# Minibinder design against phosphoribosyltransferase

Target phosphoribosyltransferase: MALLQIDDTTRRDHWFLPEDCSCWYTGDYTARGGFGCSPTNDLISNFKKSVTRRGRPEYRWKEDAIARIGRAFRDAFRPDAYRQVTFVPIPPSKARAHPEHDDRMTLALAHMARLVRAELGIEADVRELVVQRQSYEASHTATTRARPEDLIALYAIDETISQPAPQQILIVDDVLTTGSHFVAMRQVLEARFPGVWIGGLFVARRKLADDADDFDTDGD

Starting minibinder: MEEYYMEYKGYPVLTSYNDDGTITGKVYPPDDEGYSSEPIEFTVDSRDEFKKKLNEAIDELKKEEQ

The two are predicted to dock like this:
Amino acid sequence: MALLQIDDTTRRDHWFLPEDCSCWYTGDYTARGGFGCSPTNDLISNFKKSVTRRGRPEYRWKEDAIARIGRAFRDAFRPDAYRQVTFVPIPPSKARAHPEHDDRMTLALAHMARLVRAELGIEADVRELVVQRQSYEASHTATTRARPEDLIALYAIDETISQPAPQQILIVDDVLTTGSHFVAMRQVLEARFPGVWIGGLFVARRKLADDADDFDTDGD
Amino acid sequence: MEEYYMEYKGYPVLTSYNDDGTITGKVYPPDDEGYSSEPIEFTVDSRDEFKKKLNEAIDELKKEEQ
């Protein structure tokens, strides 16, 4: 997978993103594209497989997706980046106590760190610096996507792992959609670590398809 | 080549995106936990043909379930 950067041609799909942020991704996720539309869509689907399926044979494909994403992140940057950057995953929507808590990104970053150690001799800095106080299930409004201010209220810094202070931060998530989670994460981290450079790293960005083909609706 | 898993109409499906731009699908019977059954395998040049072959494979597997 090649590393790509959000630019003026792609930014409009991610309307909460400020113009001055640096965000990278490894592929396009076509909204409502269905399976078979791209390897990126299929990878994301496997990566996001529910943790309640653990123990079933198909769960290995989630584990495979985690490993592939970890490899992609290891391959993404020059060696010096791994000495300088703290990788901070966006917390899952289900909090740690929830039975559906999914730590897939933490696992992918752990695999990246193992590869960076084995192949570059560098101890990559991966920290779950931001935790969600409670599960976010915006179960009250049918009309809204999560706004940055709603997410900021749920986020907290885990001070047990806040030292040493990061030199640079990459906020990490699976799919860049509106950018609301990135903006909320950046605000919380900037408040705690003033002056630290903060960018984004995503497995994919959501591309709005010109003619979306919802493969799954053909079966209904 | 890298494979991707999904389920379609209850059938396990493995998809590969080949270097020549073709797409290979392997469709297994439902509940084939070890992927031990012989799949129905097809290779096509387009996503539209992939969808067609996938539905045909499922129809064939349904006949074998009788």
């Amino acid at each position: 997978m090649a590393l790509l950067q959000i630019d003026d041609t792609t930014r409009r799909d991610h309307w909460f993103l400020p113009e001055d942020c640096s965000c990278w991704y490894t592929g396009d996720y076509t909204a409502r594209g269905g399976f078979g539309c791209s390897p990126t869509n299929d990878l994301i689907s496997n990566f996001k497989k529910s943790v309640t399926r653990r123990g079933r044979p198909e769960y290995r494909w989630k584990e495979d997706a985690i490993a592939r994403i970890g490899r992609a992140f290891r391959d993404a940057f020059r060696p010096d980046a791994y000495r300088q950057v703290t990788f901070v995953p966006i917390p899952p929507s289900k909090a740690r106590a929830h039975p559906e808590h999914d730590d897939r990104m933490t696992l992918a970053l752990a695999h990246m760190a193992r590869l960076v150690r084995a192949e570059l001799g560098i101890e990559a800095d991966v920290r779950e610096l931001v935790v969600q106080r409670q599960s976010y299930e915006a179960s009250h409004t049918a009309t809204t996507r999560a706004r940055p201010e709603d997410l900021i209220a749920l986020y907290a810094i885990d001070e047990t792992i806040s030292q040493p202070a990061p030199q640079q931060i990459l906020i990490v998530d699976d799919v860049l959609t509106t950018g609301s989670h990135f903006v909320a994460m950046r605000q919380v981290l900037e408040a705690r670590f003033p002056g630290v450079w903060i960018g984004g790293l995503f497995v994919a960005r959501r591309k709005l398809a010109d003619d979306a083909d919802d493969f799954d609706t053909d079966g209904d | 080549m890298e494979e991707y898993y999904m389920e379609y109409k209850g059938y396990p499906v493995l998809t590969s995106y080949n270097d020549d731009g073709t797409i290979t699908g392997k469709v297994y019977p439902p509940d084939d936990e070890g992927y031990s059954s012989e799949p129905i395998e097809f290779t096509v040049d387009s996503r539209d043909e992939f969808k067609k072959k996938l539905n045909e494979a499922i129809d064939e597997l349904k006949k074998e379930e009788q």

All structures and binding effects described here are computed predictions, not measurements.

## Round 1: Glu7→Ile

Glu7→Ile, in the binder's first strand, is predicted to weaken binding. Glu7 lies near the target's like-charged Glu58, so removing its charge might seem helpful, yet the variant has no reliable bound model. The contacts do not explain why.

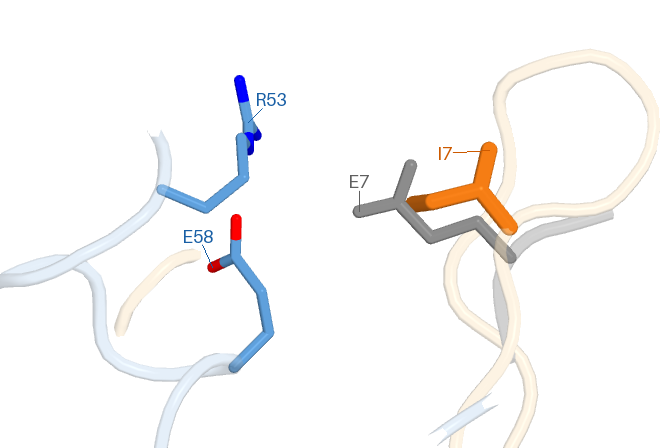
Glu7→Ile near target Arg53 and Glu58, with the old side chain gray, the new one orange and target residues blue. Here and below, any dashes link polar atoms that lie close in one sampled model; the description keeps to bonds found in a majority of the models.

## Round 2: Met6→Asn

Met6→Asn, also in the first strand, is predicted to strengthen binding. Like methionine, asparagine rests against target Phe35, but its amide adds a hydrogen bond to target Ser45, a plausible source of the gain. Binder Tyr35 also picks up contacts with target Pro57 and Glu58. This becomes the working design.

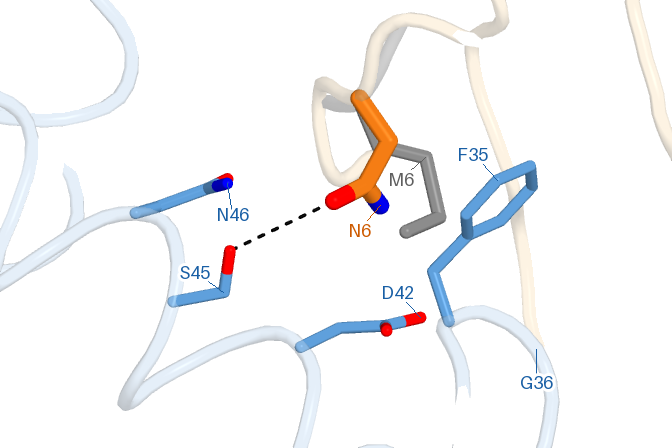
Met6→Asn with target Phe35, Ser45 and Asn46.

## Round 3: Tyr4→Phe + Tyr5→Phe + Asn6→Phe

With Tyr4→Phe + Tyr5→Phe + Asn6→Phe, predicted affinity decreases. These first-strand positions lose, respectively, a hydrogen bond to target Arg68, packing on Lys49 and the hydrogen bond to Ser45. Stripping polar groups may be costly, but no single mutation can be blamed.

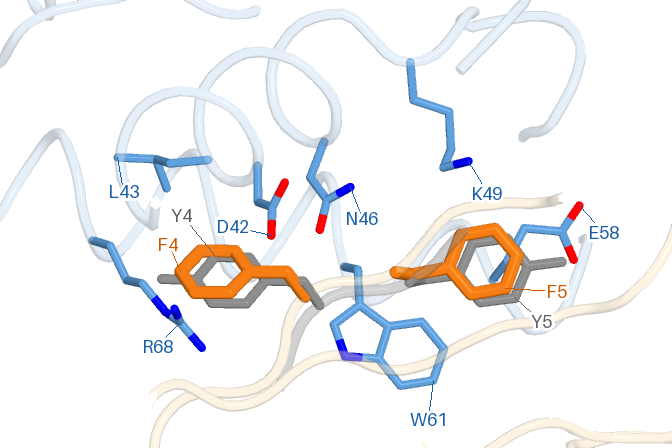
Tyr4→Phe and Tyr5→Phe with target Lys49, Trp61 and Arg68.

## Round 4: Glu3→Asn + Tyr17→Arg + Phe50→Tyr

Glu3→Asn + Tyr17→Arg + Phe50→Tyr is predicted to be very damaging. In the working design, Glu3's backbone hydrogen-bonds to target Arg68, second-strand Tyr17 lies across target Gly36, Ser38, Pro39 and Asp42, and helical Phe50 touches target Phe35. The variant cannot be placed with confidence, leaving the cause open.

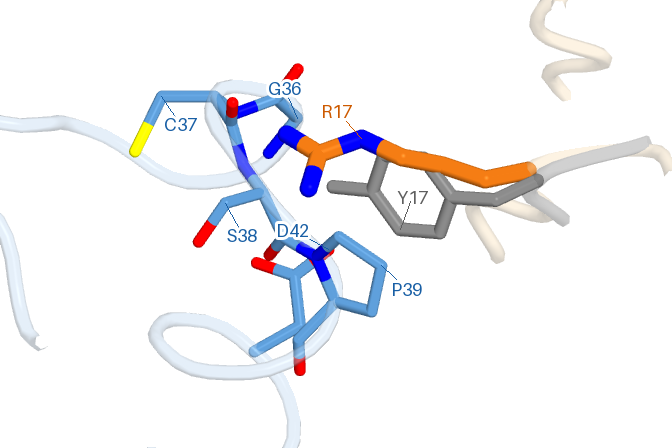
Tyr17→Arg, overlaid on the earlier pose, with target Gly36, Pro39 and Asp42.

## Round 5: Leu14→Phe

Leu14→Phe, in the second strand, is predicted to be tolerated, with little change. Either side chain packs against target Trp61. Binder Thr15 gains a hydrogen bond to target Asp42 while binder Tyr35 loses contact with Glu58 and Trp61, shifts that may offset each other. The working design keeps leucine.

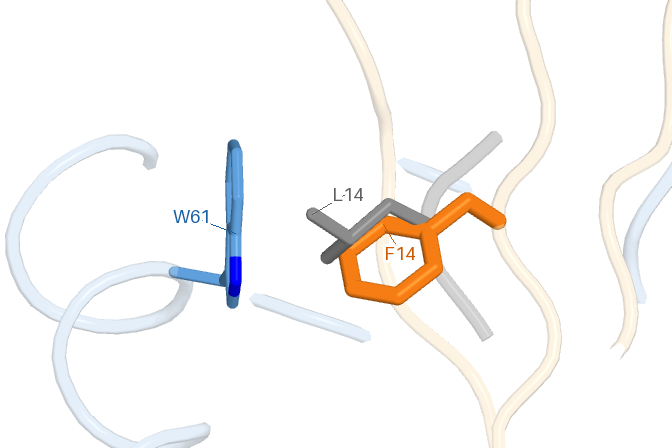
Leu14→Phe beside target Trp61.

## Round 6: Glu2→Trp + Tyr17→Met + Gly34→Leu

Predicted affinity is far lower with Glu2→Trp + Tyr17→Met + Gly34→Leu. Beforehand, first-strand Glu2 lies against target Arg68, the binder's loop residue Gly34 grazes Pro57, and Tyr17 covers the patch around Pro39. No dependable pose emerges. Losing Tyr17's ring is a suspect, as in round 4, but neither round isolates it.

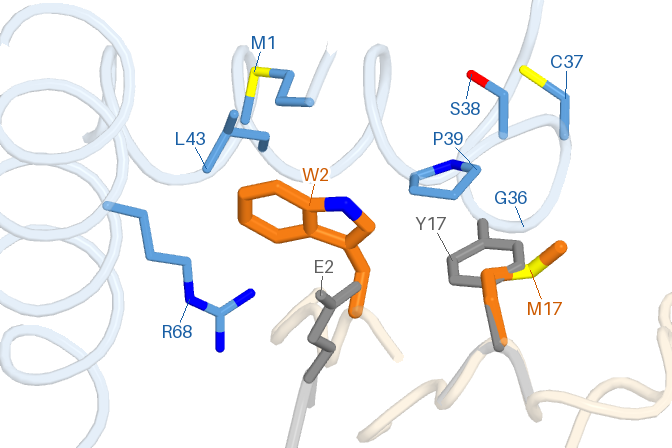
Tyr17→Met and Glu2→Trp, overlaid on the earlier pose, with target Gly36, Pro39 and Arg68.

## Round 7: Leu14→Tyr

Leu14→Tyr is predicted to weaken binding sharply. Tyrosine still meets target Trp61, while binder Tyr35 loses its hold on Pro57 and Glu58. Since phenylalanine is tolerated, the hydroxyl seems to be the problem rather than the ring, though the contacts do not show how.

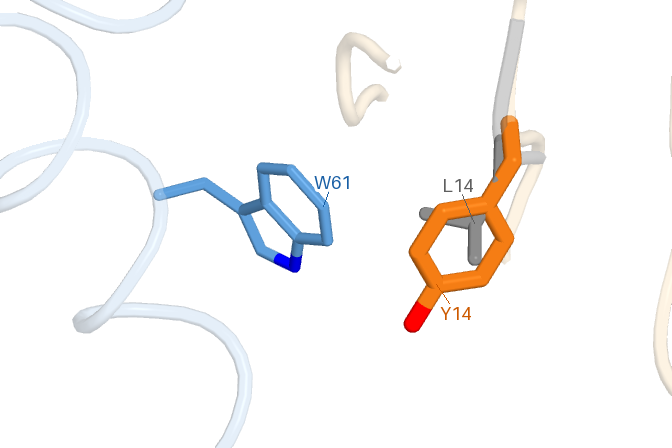
Leu14→Tyr beside target Trp61.

## Round 8: Tyr4→Phe + Tyr5→Lys + Ile23→Lys

Tyr4→Phe + Tyr5→Lys + Ile23→Lys is predicted to be advantageous. Phe4 keeps the packing on target Pro39, Asp42, Leu43 and Arg68, without the hydrogen bond to Arg68. Lys5 retains the backbone bond to Asn46 and contact with Trp61, but leaves Lys49 and Glu58. In the third strand, where Ile23 only brushes target Gly36, Lys23 hydrogen-bonds to the backbone of Gly36 and Cys37.

Binder Asn6 also gains hydrogen bonds to target Asn46 and Lys49, although it leaves Phe35 and binder Glu7 loses a salt bridge to Arg53. The new polar contacts may outweigh the losses, but credit belongs to the set, and all three mutations enter the working design.

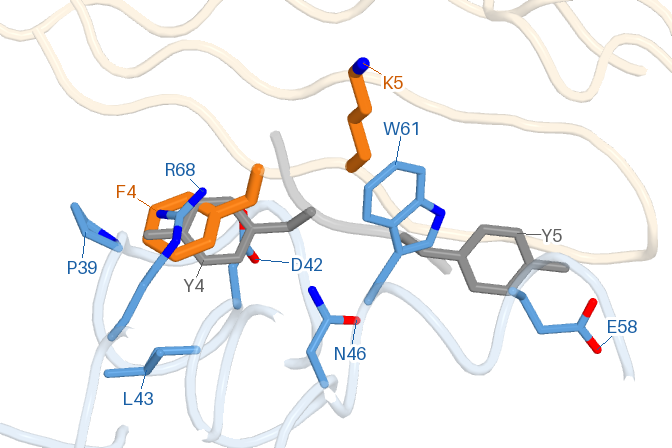
Tyr4→Phe and Tyr5→Lys with target Pro39, Leu43, Asn46, Trp61 and Arg68.

## Round 9: Tyr17→His

Predicted affinity decreases steeply with Tyr17→His. Histidine still hydrogen-bonds to target Asp42, but loses packing on Cys37 and Asp42 and the bonds to the backbone of Gly36 and Ser38. The smaller, more polar ring probably covers this surface less well.

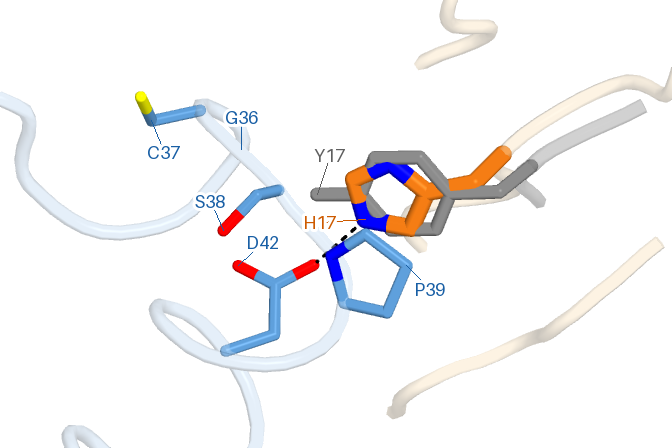
Tyr17→His with target Gly36, Cys37, Ser38, Pro39 and Asp42.

## Round 10: Glu2→Ile

Glu2→Ile is predicted to be highly damaging. Glu2 now packs on target Pro39, which might seem to suit a hydrophobic residue, yet the variant finds no convincing pose. That contact does not account for the loss.

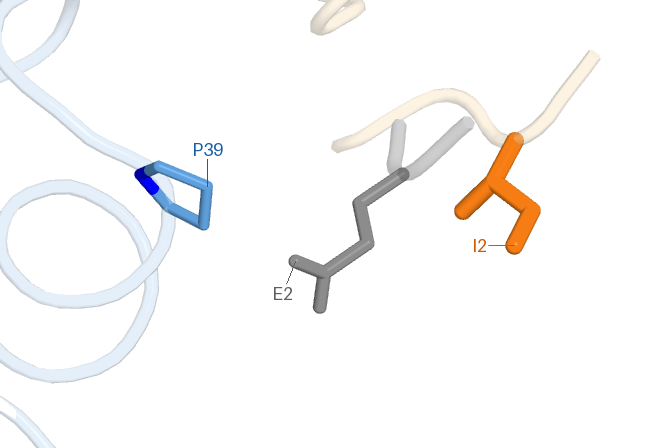
Glu2→Ile, overlaid on the earlier pose, beside target Pro39.

## Round 11: Phe4→Lys

For Phe4→Lys, predicted affinity is much lower. Phe4 sits against Pro39, Asp42 and Leu43 of a target helix, and against Arg68. The lysine variant has no trustworthy pose, perhaps because a flexible, positive chain replaces a broad ring next to an arginine.

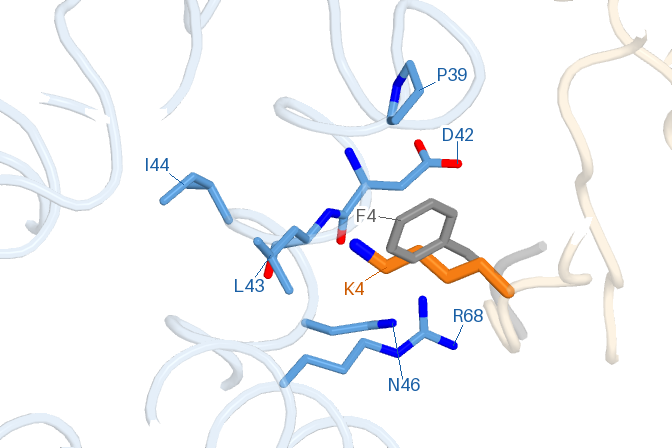
Phe4→Lys, overlaid on the earlier pose, with target Pro39, Asp42, Leu43 and Arg68.

## Round 12: Phe50→Leu

Phe50→Leu, in the binder's helix, is predicted to weaken binding greatly. Phe50 rests on target Gly36, and with leucine the placement becomes uncertain. The larger ring may be needed to reach the target loop or to support the binder's own core.

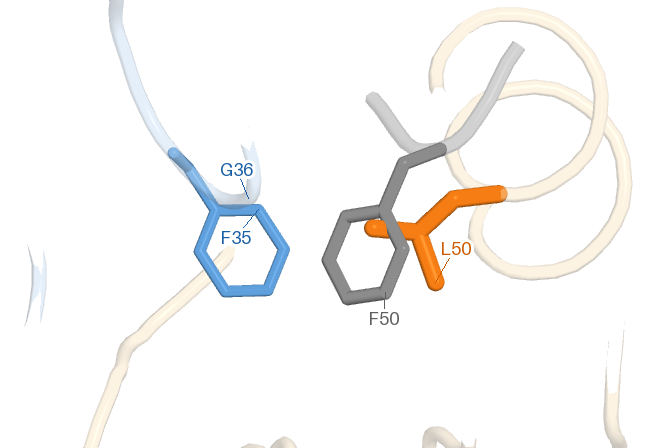
Phe50→Leu near target Phe35 and Gly36.

## Round 13: Glu7→Leu

Glu7→Leu lowers predicted affinity substantially. Leucine keeps the packing on target Glu58 and removes the like-charge pairing, while binder Tyr35 loses its hydrogen bond to Trp61. Together with round 1, this suggests that an aliphatic side chain suits these charged surroundings poorly.

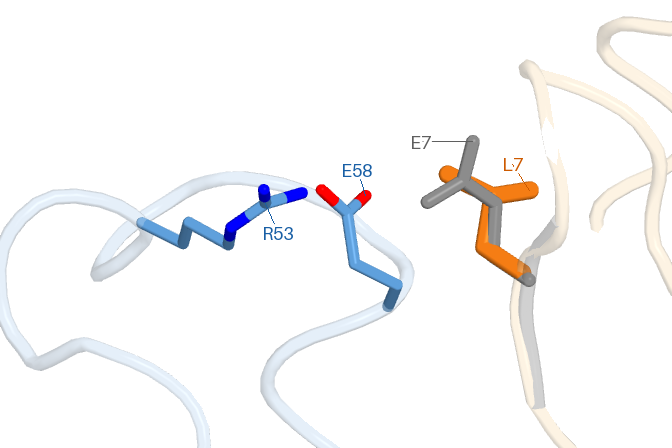
Glu7→Leu with target Arg53 and Glu58.

## Round 14: Phe4→Lys + Glu33→Gln + Lys51→Ala

Phe4→Lys + Glu33→Gln + Lys51→Ala is predicted to be severely damaging. In the working design, loop residue Glu33 touches target Pro57 and bonds through its backbone to Arg60, while helical Lys51 has no stable target contact. No reliable complex is modelled. Losing the Phe4 ring could suffice, given round 11, so little is learned about the other two mutations.

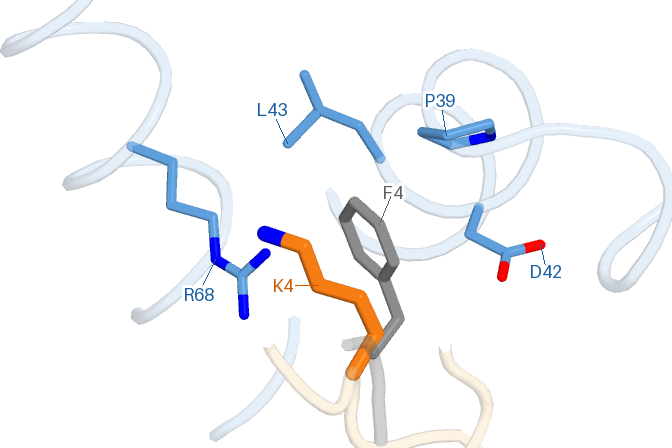
Phe4→Lys, overlaid on the earlier pose, among target Pro39, Asp42, Leu43 and Arg68.

## Round 15: Tyr17→Phe

Tyr17→Phe leaves predicted affinity essentially unchanged. Phenylalanine gives up tyrosine's hydrogen bonds but keeps its packing on target Gly36 through Pro39 and on Asp42, which gains a hydrogen bond from binder Thr15. Set against histidine, this suggests that ring coverage matters more than hydrogen bonding here. Tyrosine stays in the working design.

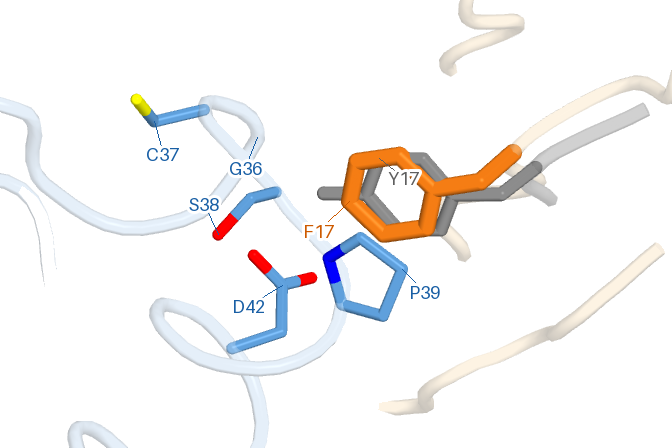
Tyr17→Phe with target Gly36, Cys37, Ser38, Pro39 and Asp42.

## Round 16: Arg47→Tyr

With Arg47→Tyr, in the binder's helix, predicted affinity increases. Arginine touches target Gly33 and Cys37. Tyrosine extends that packing to Gly34 and Gly36 and hydrogen-bonds to the Gly34 backbone. Glycines leave the main chain exposed, which likely suits a flat ring. Binder Glu7 also regains its salt bridge to target Arg53, and Phe50 packs on target Phe35. The mutation is kept.

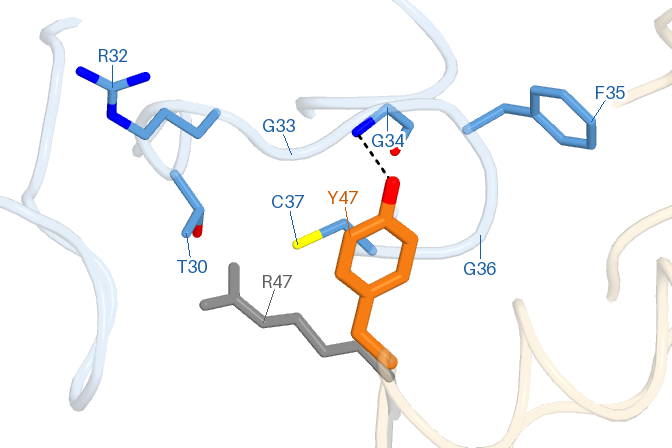
Arg47→Tyr with target Gly33, Gly34, Gly36 and Cys37.

## The final design

The best design carries Tyr4→Phe + Tyr5→Lys + Met6→Asn + Ile23→Lys + Arg47→Tyr. Its predicted affinity is far higher than that of the start, and its interface is modelled with confidence.

Final sequence: MEEFKNEYKGYPVLTSYNDDGTKTGKVYPPDDEGYSSEPIEFTVDSYDEFKKKLNEAIDELKKEEQ

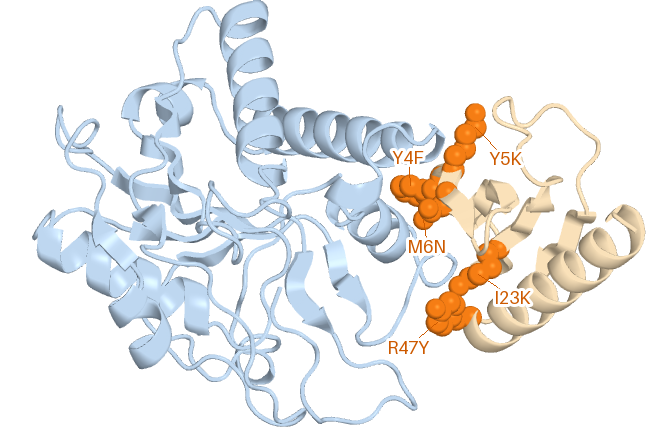
The final complex, with the target pale blue, the binder pale orange and side chains that differ from the start as orange spheres.

## What this target wants from a binder

The predictions favor aromatic rings along the target's glycine-rich loop and adjoining helix. Binder Tyr47 and Phe50 lie on the loop, tyrosine or phenylalanine at position 17 spans Gly36 to Pro39 and Asp42, and Phe4 covers Pro39, Leu43 and Arg68.

They also favor well-placed polar groups. Binder Asn6 bonds to target Ser45, Asn46 and Lys49, and Glu7 pairs with Arg53 despite the nearby Glu58. The backbones of binder positions 3 and 5 bond to target Arg68 and Asn46. Lys23 bonds to the loop's backbone, though it is tested only in combination.

The substitutions to avoid, by these predictions, are isoleucine at binder position 2, lysine at 4, isoleucine or leucine at 7, histidine at 17 and leucine at 50. Position 14 accepts leucine or phenylalanine, but tyrosine there is disfavored.